A binder to this site on the YCII-related domain-containing protein from Actinomycetes faced a mixed chemical problem. A helical stretch presented charges of both signs among nonpolar side chains, and a neighbouring strand offered backbone hydrogen bonding. Covering such a surface displaces water, so buried polar groups generally need new partners. All structures and outcomes described here were computed, and none was tested experimentally.

The target sequence was: MPFFAVHYTYSEATVPGRDTHRPRHRAWLADQLTAGALVTSGPYTDGSGALLLFRAESAEELRALLADDPFAREQLIDAVRIDEWLPVLGAFTD

The starting binder was a nanobody with the sequence: AVQLQASGGGFVQPGGSLRLSCAASGFTKPIYRMGWFRQAPGKEREFVSAININSGSTYYADSVKGRFTISRDNSKNTVYLQMNSLRAEDTATYYCAALLIPVEVRADNYDYWGQGTQVTVSS

Numbering ran sequentially along each chain, without an antibody scheme. In the starting model, the binder's CDR3 laid L100, I101, P102 and V103 across the target's helix and strand, while its D111 paired with target R63. CDR1 met target A64, A67, D68, R73 and Q75, and CDR2 also reached Q75. Each variant was made from the best design up to that point, called the parent.

K29H in CDR1 together with P102L in CDR3 made predicted binding much weaker. In the parent, K29 formed a salt bridge with target D68 and a hydrogen bond to the backbone of A64. Binder P102 rested against target I77, D78, A79 and V80, with a main-chain hydrogen bond to V80. The variant could not be placed reliably on the target, and the damage could not be assigned to either replacement alone.

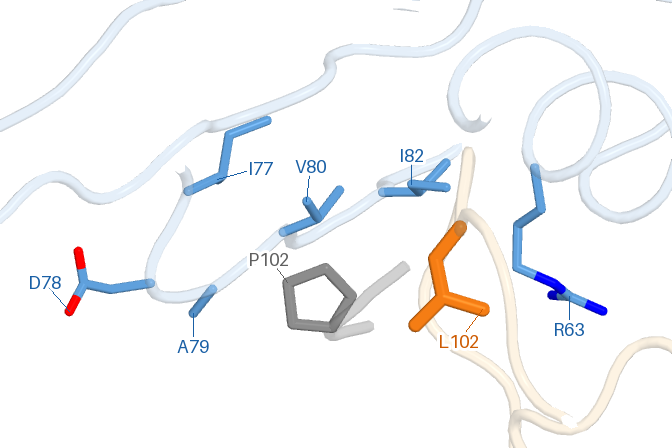
P102L is overlaid on the parent's pose, with the old side chain gray, the new one orange, and target R63, I77 to V80 and I82 blue. In every panel, a dashed line is a polar contact in that particular model; the text goes by what most predictions agree on, which may be fewer bonds.

The CDR3 pair L100Y and E104F had a strongly negative predicted effect. Binder L100 had lain against target A67, whereas E104 only grazed target V80. No dependable pose emerged with the two aromatic rings. Added bulk against the helix was one possible cause, although the loss of a charge at 104 might also have mattered.

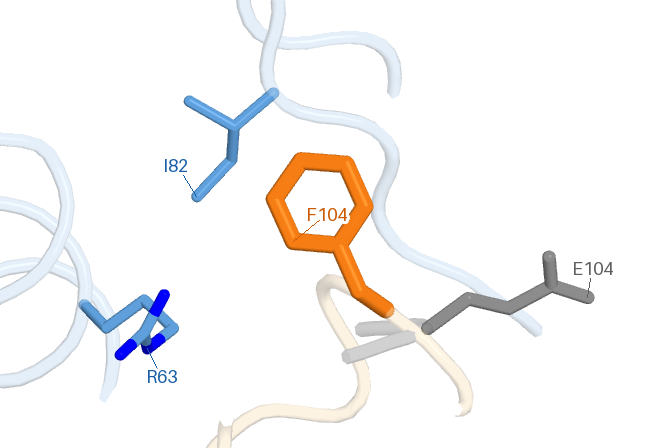
E104F is overlaid on the parent's pose, near target R63 and I82.

With L99M in CDR3, the design was much more likely to bind, by the model, and it became the parent. Neither leucine nor methionine kept a contact with the target, but the surroundings of target R63 changed. The backbone of binder D108 gained a hydrogen bond to it, and N109 now bonded to it through the side chain instead of the backbone. Binder D111 also came near the like charge of target E60. The flexible, unbranched methionine may have let the loop settle better around the arginine.

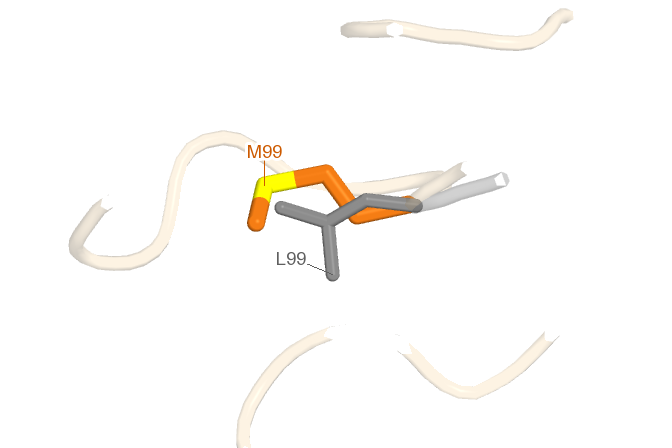
L99M is shown with no target residue close enough to draw.

S57R in CDR2 was predicted to be harmless but of no benefit, so the parent was retained. Neither side chain engaged the target persistently. The hydrogen bond from binder N109 to target R63 disappeared without evident cost, suggesting that it was not essential by itself.

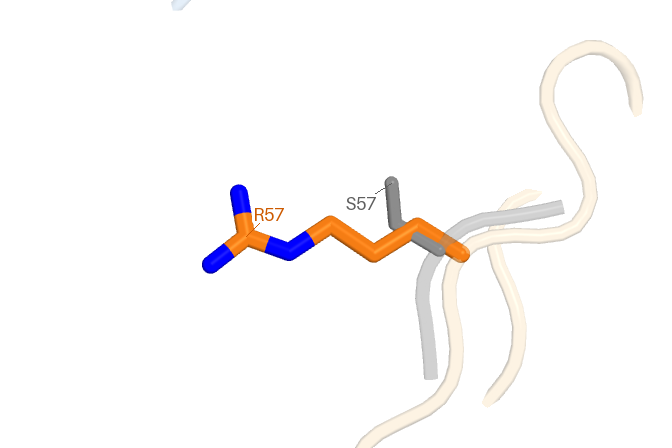
S57R is shown, with the target out of drawing range.

The CDR3 replacement N109W was predicted to be very harmful. The small amide had been hydrogen-bonded to target R63, and with tryptophan the binder had no well-defined position on the target. Since the S57R variant had tolerated losing that bond, difficulty in housing the large indole ring seemed the likelier explanation.

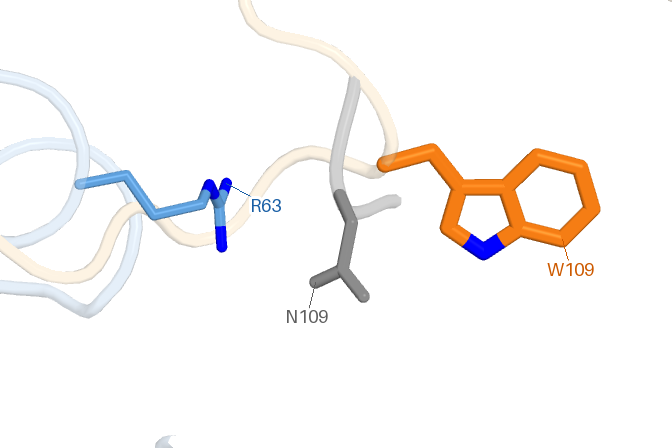
N109W is superimposed on the parent's pose beside target R63.

Combining Y32D in CDR1 with D108S in CDR3 weakened predicted binding. Binder Y32 had brushed target Q75 and D78, while D32 made no lasting contact. S108 preserved the backbone hydrogen bond to target R63. Losing the ring, or placing an acid in the vicinity of target D78, may have been costly, but a role for the D108 side chain could not be excluded.

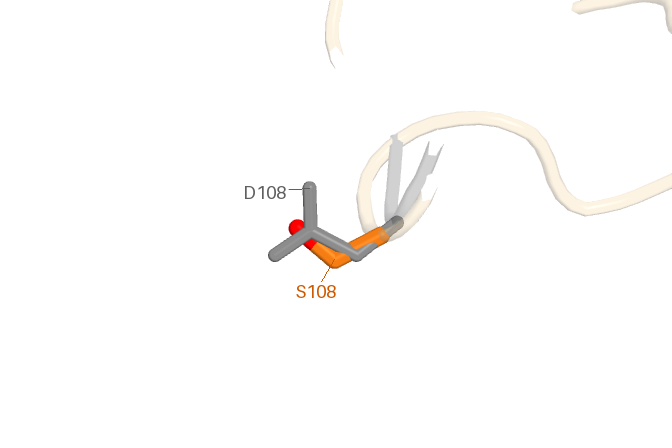
D108S is shown without any target residue in view.

D111H, in CDR3, left the design far less likely to bind, by the model. The aspartate had formed a salt bridge with target R63 despite lying close to the acidic E60. Histidine instead leaned on E60 and hydrogen-bonded to it. Relief of the like-charge approach and a new bond were apparently poor compensation for the ion pair.

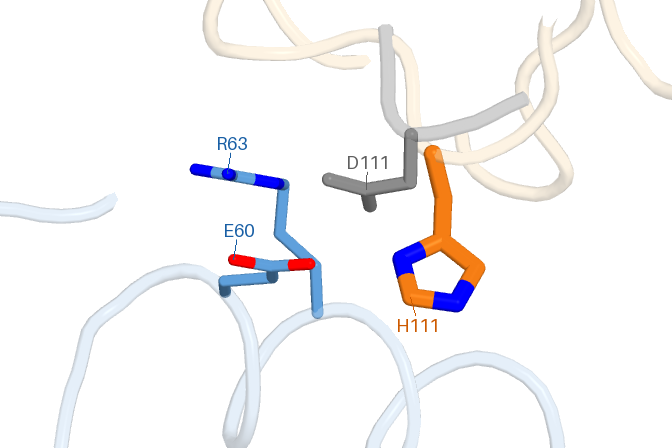
D111H is shown with target E60 and R63.

The predicted effect of N52R with S55D, both in CDR2, was positive, and the pair was carried forward. Neither original residue had a stable target contact. Afterwards R52 lightly touched target Q75, and D55 remained free of the target. So small a change in contacts did not explain the gain, and neither replacement could be credited separately.

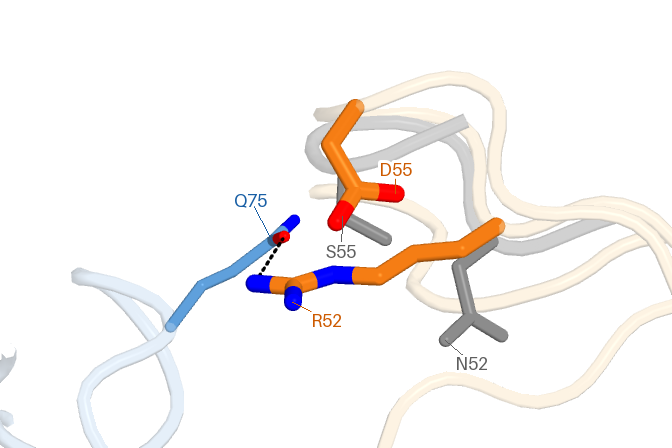
N52R and S55D are shown with target Q75.

Predicted binding was weaker when D111A was made in this new parent. Alanine removed both the salt bridge to target R63 and the like-charge approach to E60, and offered no regular contact of its own. Elsewhere, binder K29 came to rest against target R73. The net loss suggested that the attraction to R63 had outweighed any repulsion from E60.

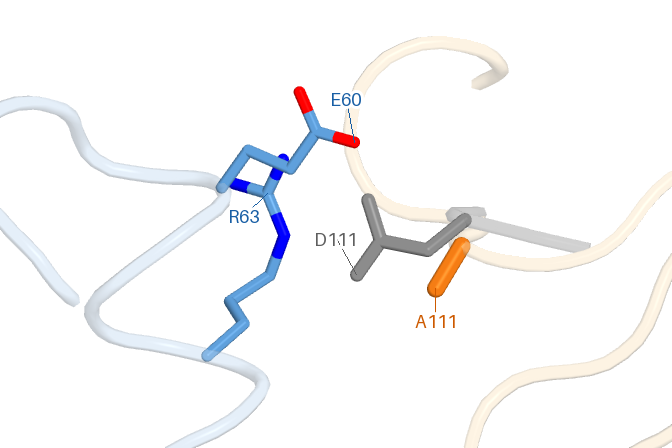
D111A appears alongside target E60 and R63.

P102Y had a large negative effect on the prediction. Proline had fitted against target I77 through V80 while its backbone bonded to V80, and the tyrosine variant yielded no trustworthy pose. Proline's compact ring restricts the main chain, so it probably both suited the available space and held CDR3 in shape for pairing with the strand.

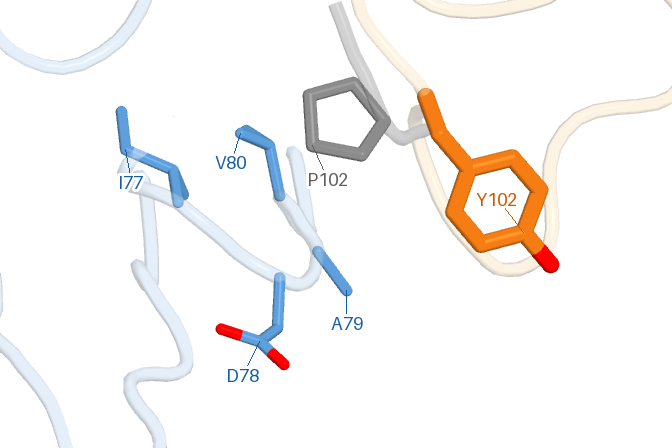
P102Y is shown with target I77, D78, A79 and V80.

The charge reversal D111K was predicted to be severely harmful. The salt bridge with target R63 gave way to a glancing contact with A64, and binder K29 again picked up contact with target R73. Lysine fared worse than alanine had in the same parent, plausibly because it brought a positive charge near the arginine as well as removing its partner.

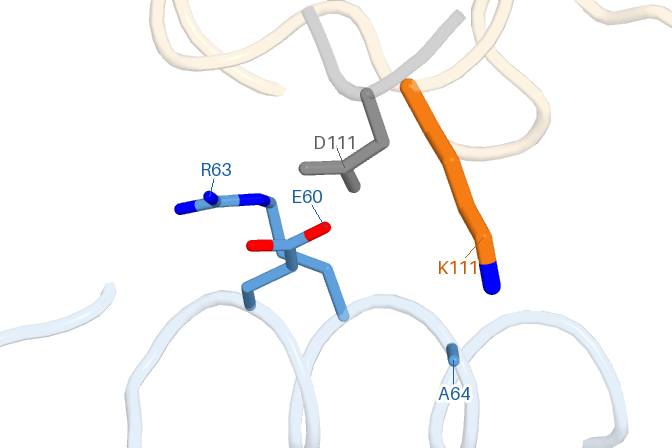
D111K is shown with target E60, R63 and A64.

A variant carrying L100Y and I101M was much less likely to bind, by the model. Binder L100 had covered target A67, and I101 had nestled against target R63, L66 and A67. The altered loop gave no reliable complex, perhaps because this part of the helix suited the original branched aliphatic shapes. L100Y had now appeared in two poor variants, but never alone, so its share remained uncertain.

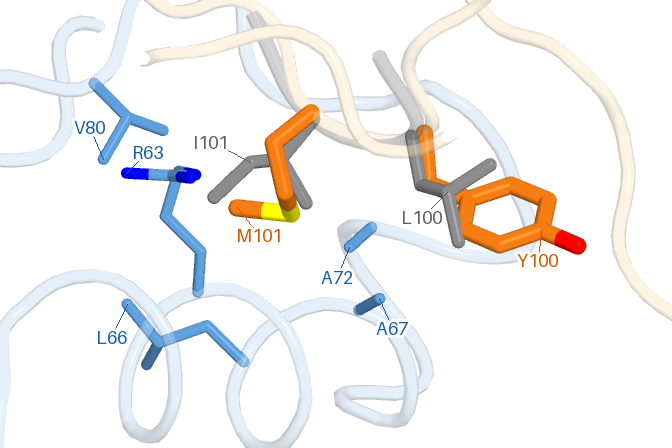
L100Y and I101M are shown among target R63, L66, A67, A72 and V80.

In CDR1, K29I with Y32L made predicted binding far weaker. I29 lay against target A67, D68 and R73, but lacked lysine's salt bridge to D68 and its hydrogen bond to the A64 backbone. L32 contacted target Q75, as the parent's tyrosine did. The lost polar bonds offered the readiest explanation, though the two replacements were not separated.

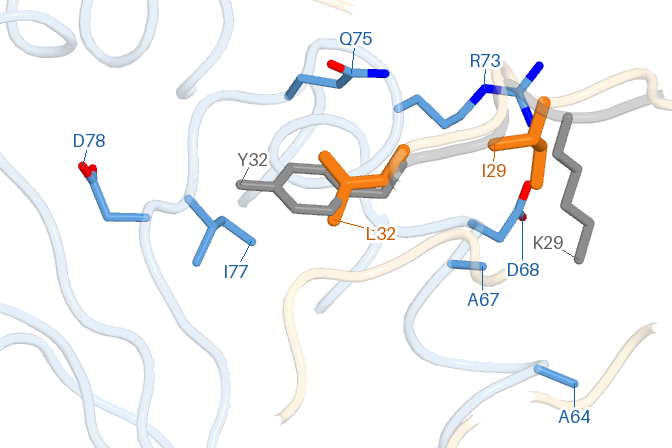
K29I and Y32L are shown with target residues including A64, A67, D68, R73 and Q75.

Y110F in CDR3 was predicted to be helpful and joined the parent. It removed only a hydroxyl group, and neither ring had a sustained contact with the target. The contacts therefore left the improvement unexplained, although an indirect effect on the neighbouring binder residues N109 and D111 was conceivable.

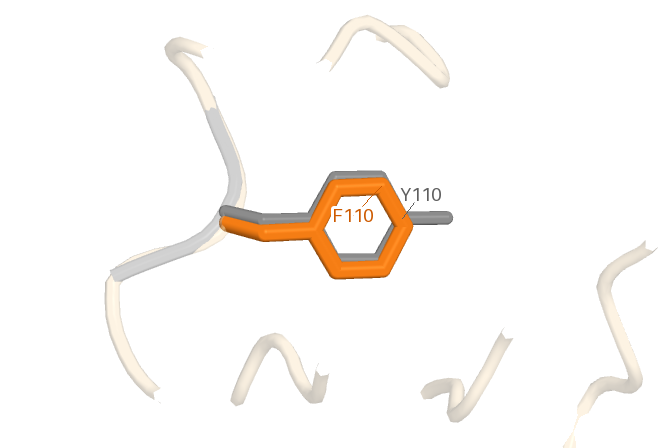
Y110F is shown with no target residue near enough to include.

For N109D, the predicted effect was negative. The asparagine's hydrogen bond to target R63 became a salt bridge, which might have seemed an advantage. However, the loop already carried D108 and D111, and another carboxylate may have cost more in repulsion and lost hydration than the ion pair returned.

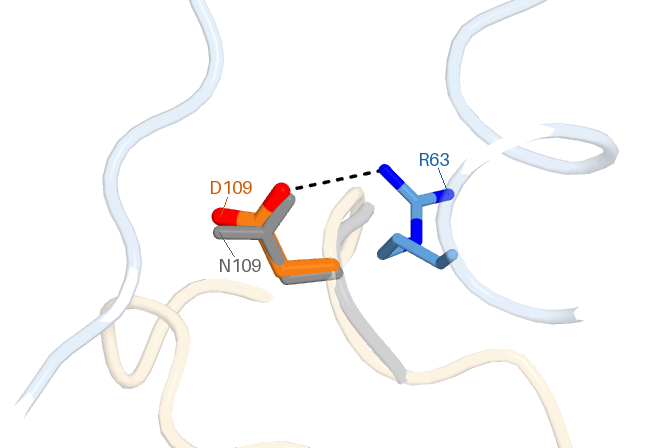
N109D is shown beside target R63.

N54Q in CDR2 left predicted binding essentially unchanged and was not adopted. Both amides rested against target Q75, so this contact seemed to accept an extra methylene group without profiting from it.

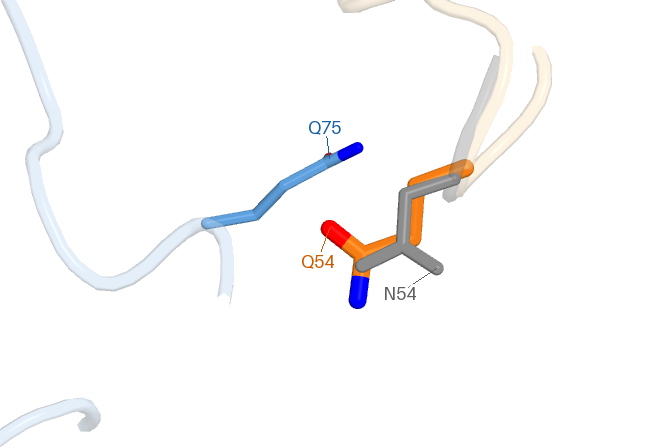
N54Q is shown next to target Q75.

D111E made the design less likely to bind, by the model. Glutamate kept the salt bridge with target R63 and avoided the close approach to E60, so the contacts alone did not account for the decline. The longer, more flexible side chain may have formed the pair with poorer geometry or at a greater cost in ordering.

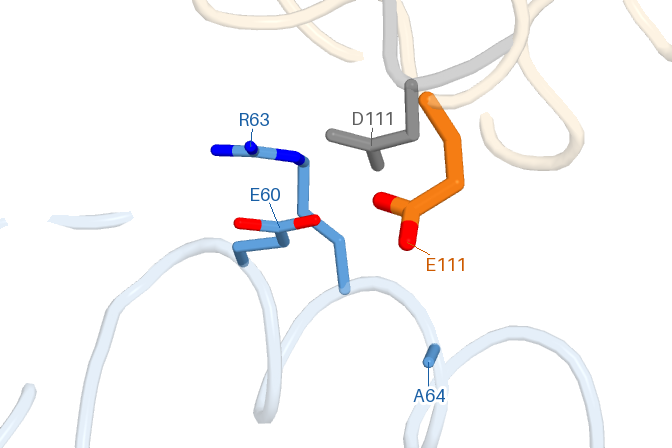
D111E appears with target E60, R63 and A64.

P102F was predicted to be highly harmful. In place of proline's close fit and backbone bond to the target strand, there was no convincing bound arrangement. Phenylalanine thus behaved like tyrosine, which pointed to bulk or lost backbone restraint, rather than the hydroxyl, as the difficulty. The earlier variant containing P102L was consistent with that reading.

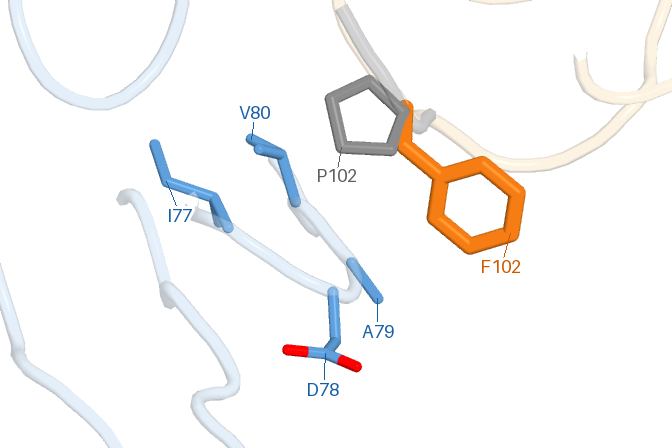
P102F is shown against target I77, D78, A79 and V80.

The predicted effect of T28E in CDR1 was neutral, and the parent was kept. Threonine by then only skimmed target R73, and glutamate did the same. An opposite charge near the arginine was not enough to produce a salt bridge.

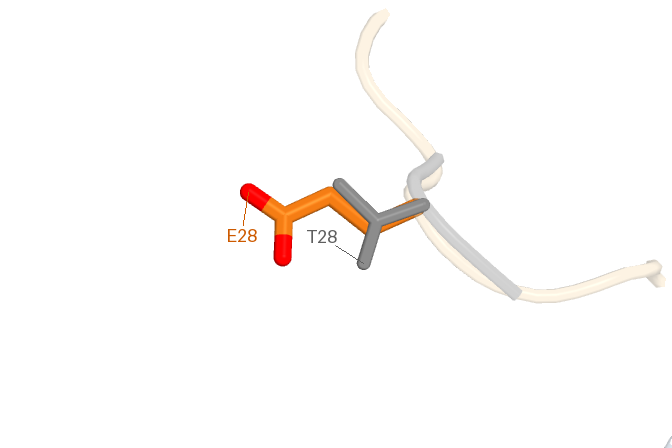
T28E is shown with no target residue drawn.

The best design overall carried N52R, S55D, L99M and Y110F. Its predicted binding was much stronger than that of the starting nanobody, and its interface was modelled with confidence.

Its sequence was: AVQLQASGGGFVQPGGSLRLSCAASGFTKPIYRMGWFRQAPGKEREFVSAIRINDGSTYYADSVKGRFTISRDNSKNTVYLQMNSLRAEDTATYYCAAMLIPVEVRADNFDYWGQGTQVTVSS

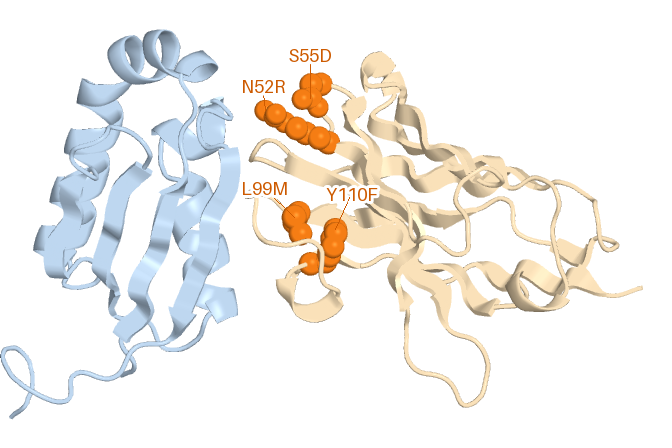
The whole final complex is shown with the target pale blue, the binder pale orange, and the side chains that differ from the start as orange spheres.

For this target, the predictions favored keeping the direct contacts and adjusting residues around them: methionine at binder position 99, phenylalanine at 110, and R52 together with D55. The centre of the interface called for proline at 102 against the target strand, flanked by aliphatic L100, I101 and V103, although those neighbours were not varied singly. Target R63 was best served by a short acid at binder position 111, with a small neutral amide at 109 and the backbone of 108 alongside. In CDR1, the favored designs kept lysine at 29 for target D68 and A64, P30 against target R73, and the I31 backbone and Y32 at target Q75. The predictions argued against aromatic rings at 102, tryptophan or an extra acid at 109, and lengthening, neutralizing or reversing the charged side chain at 111.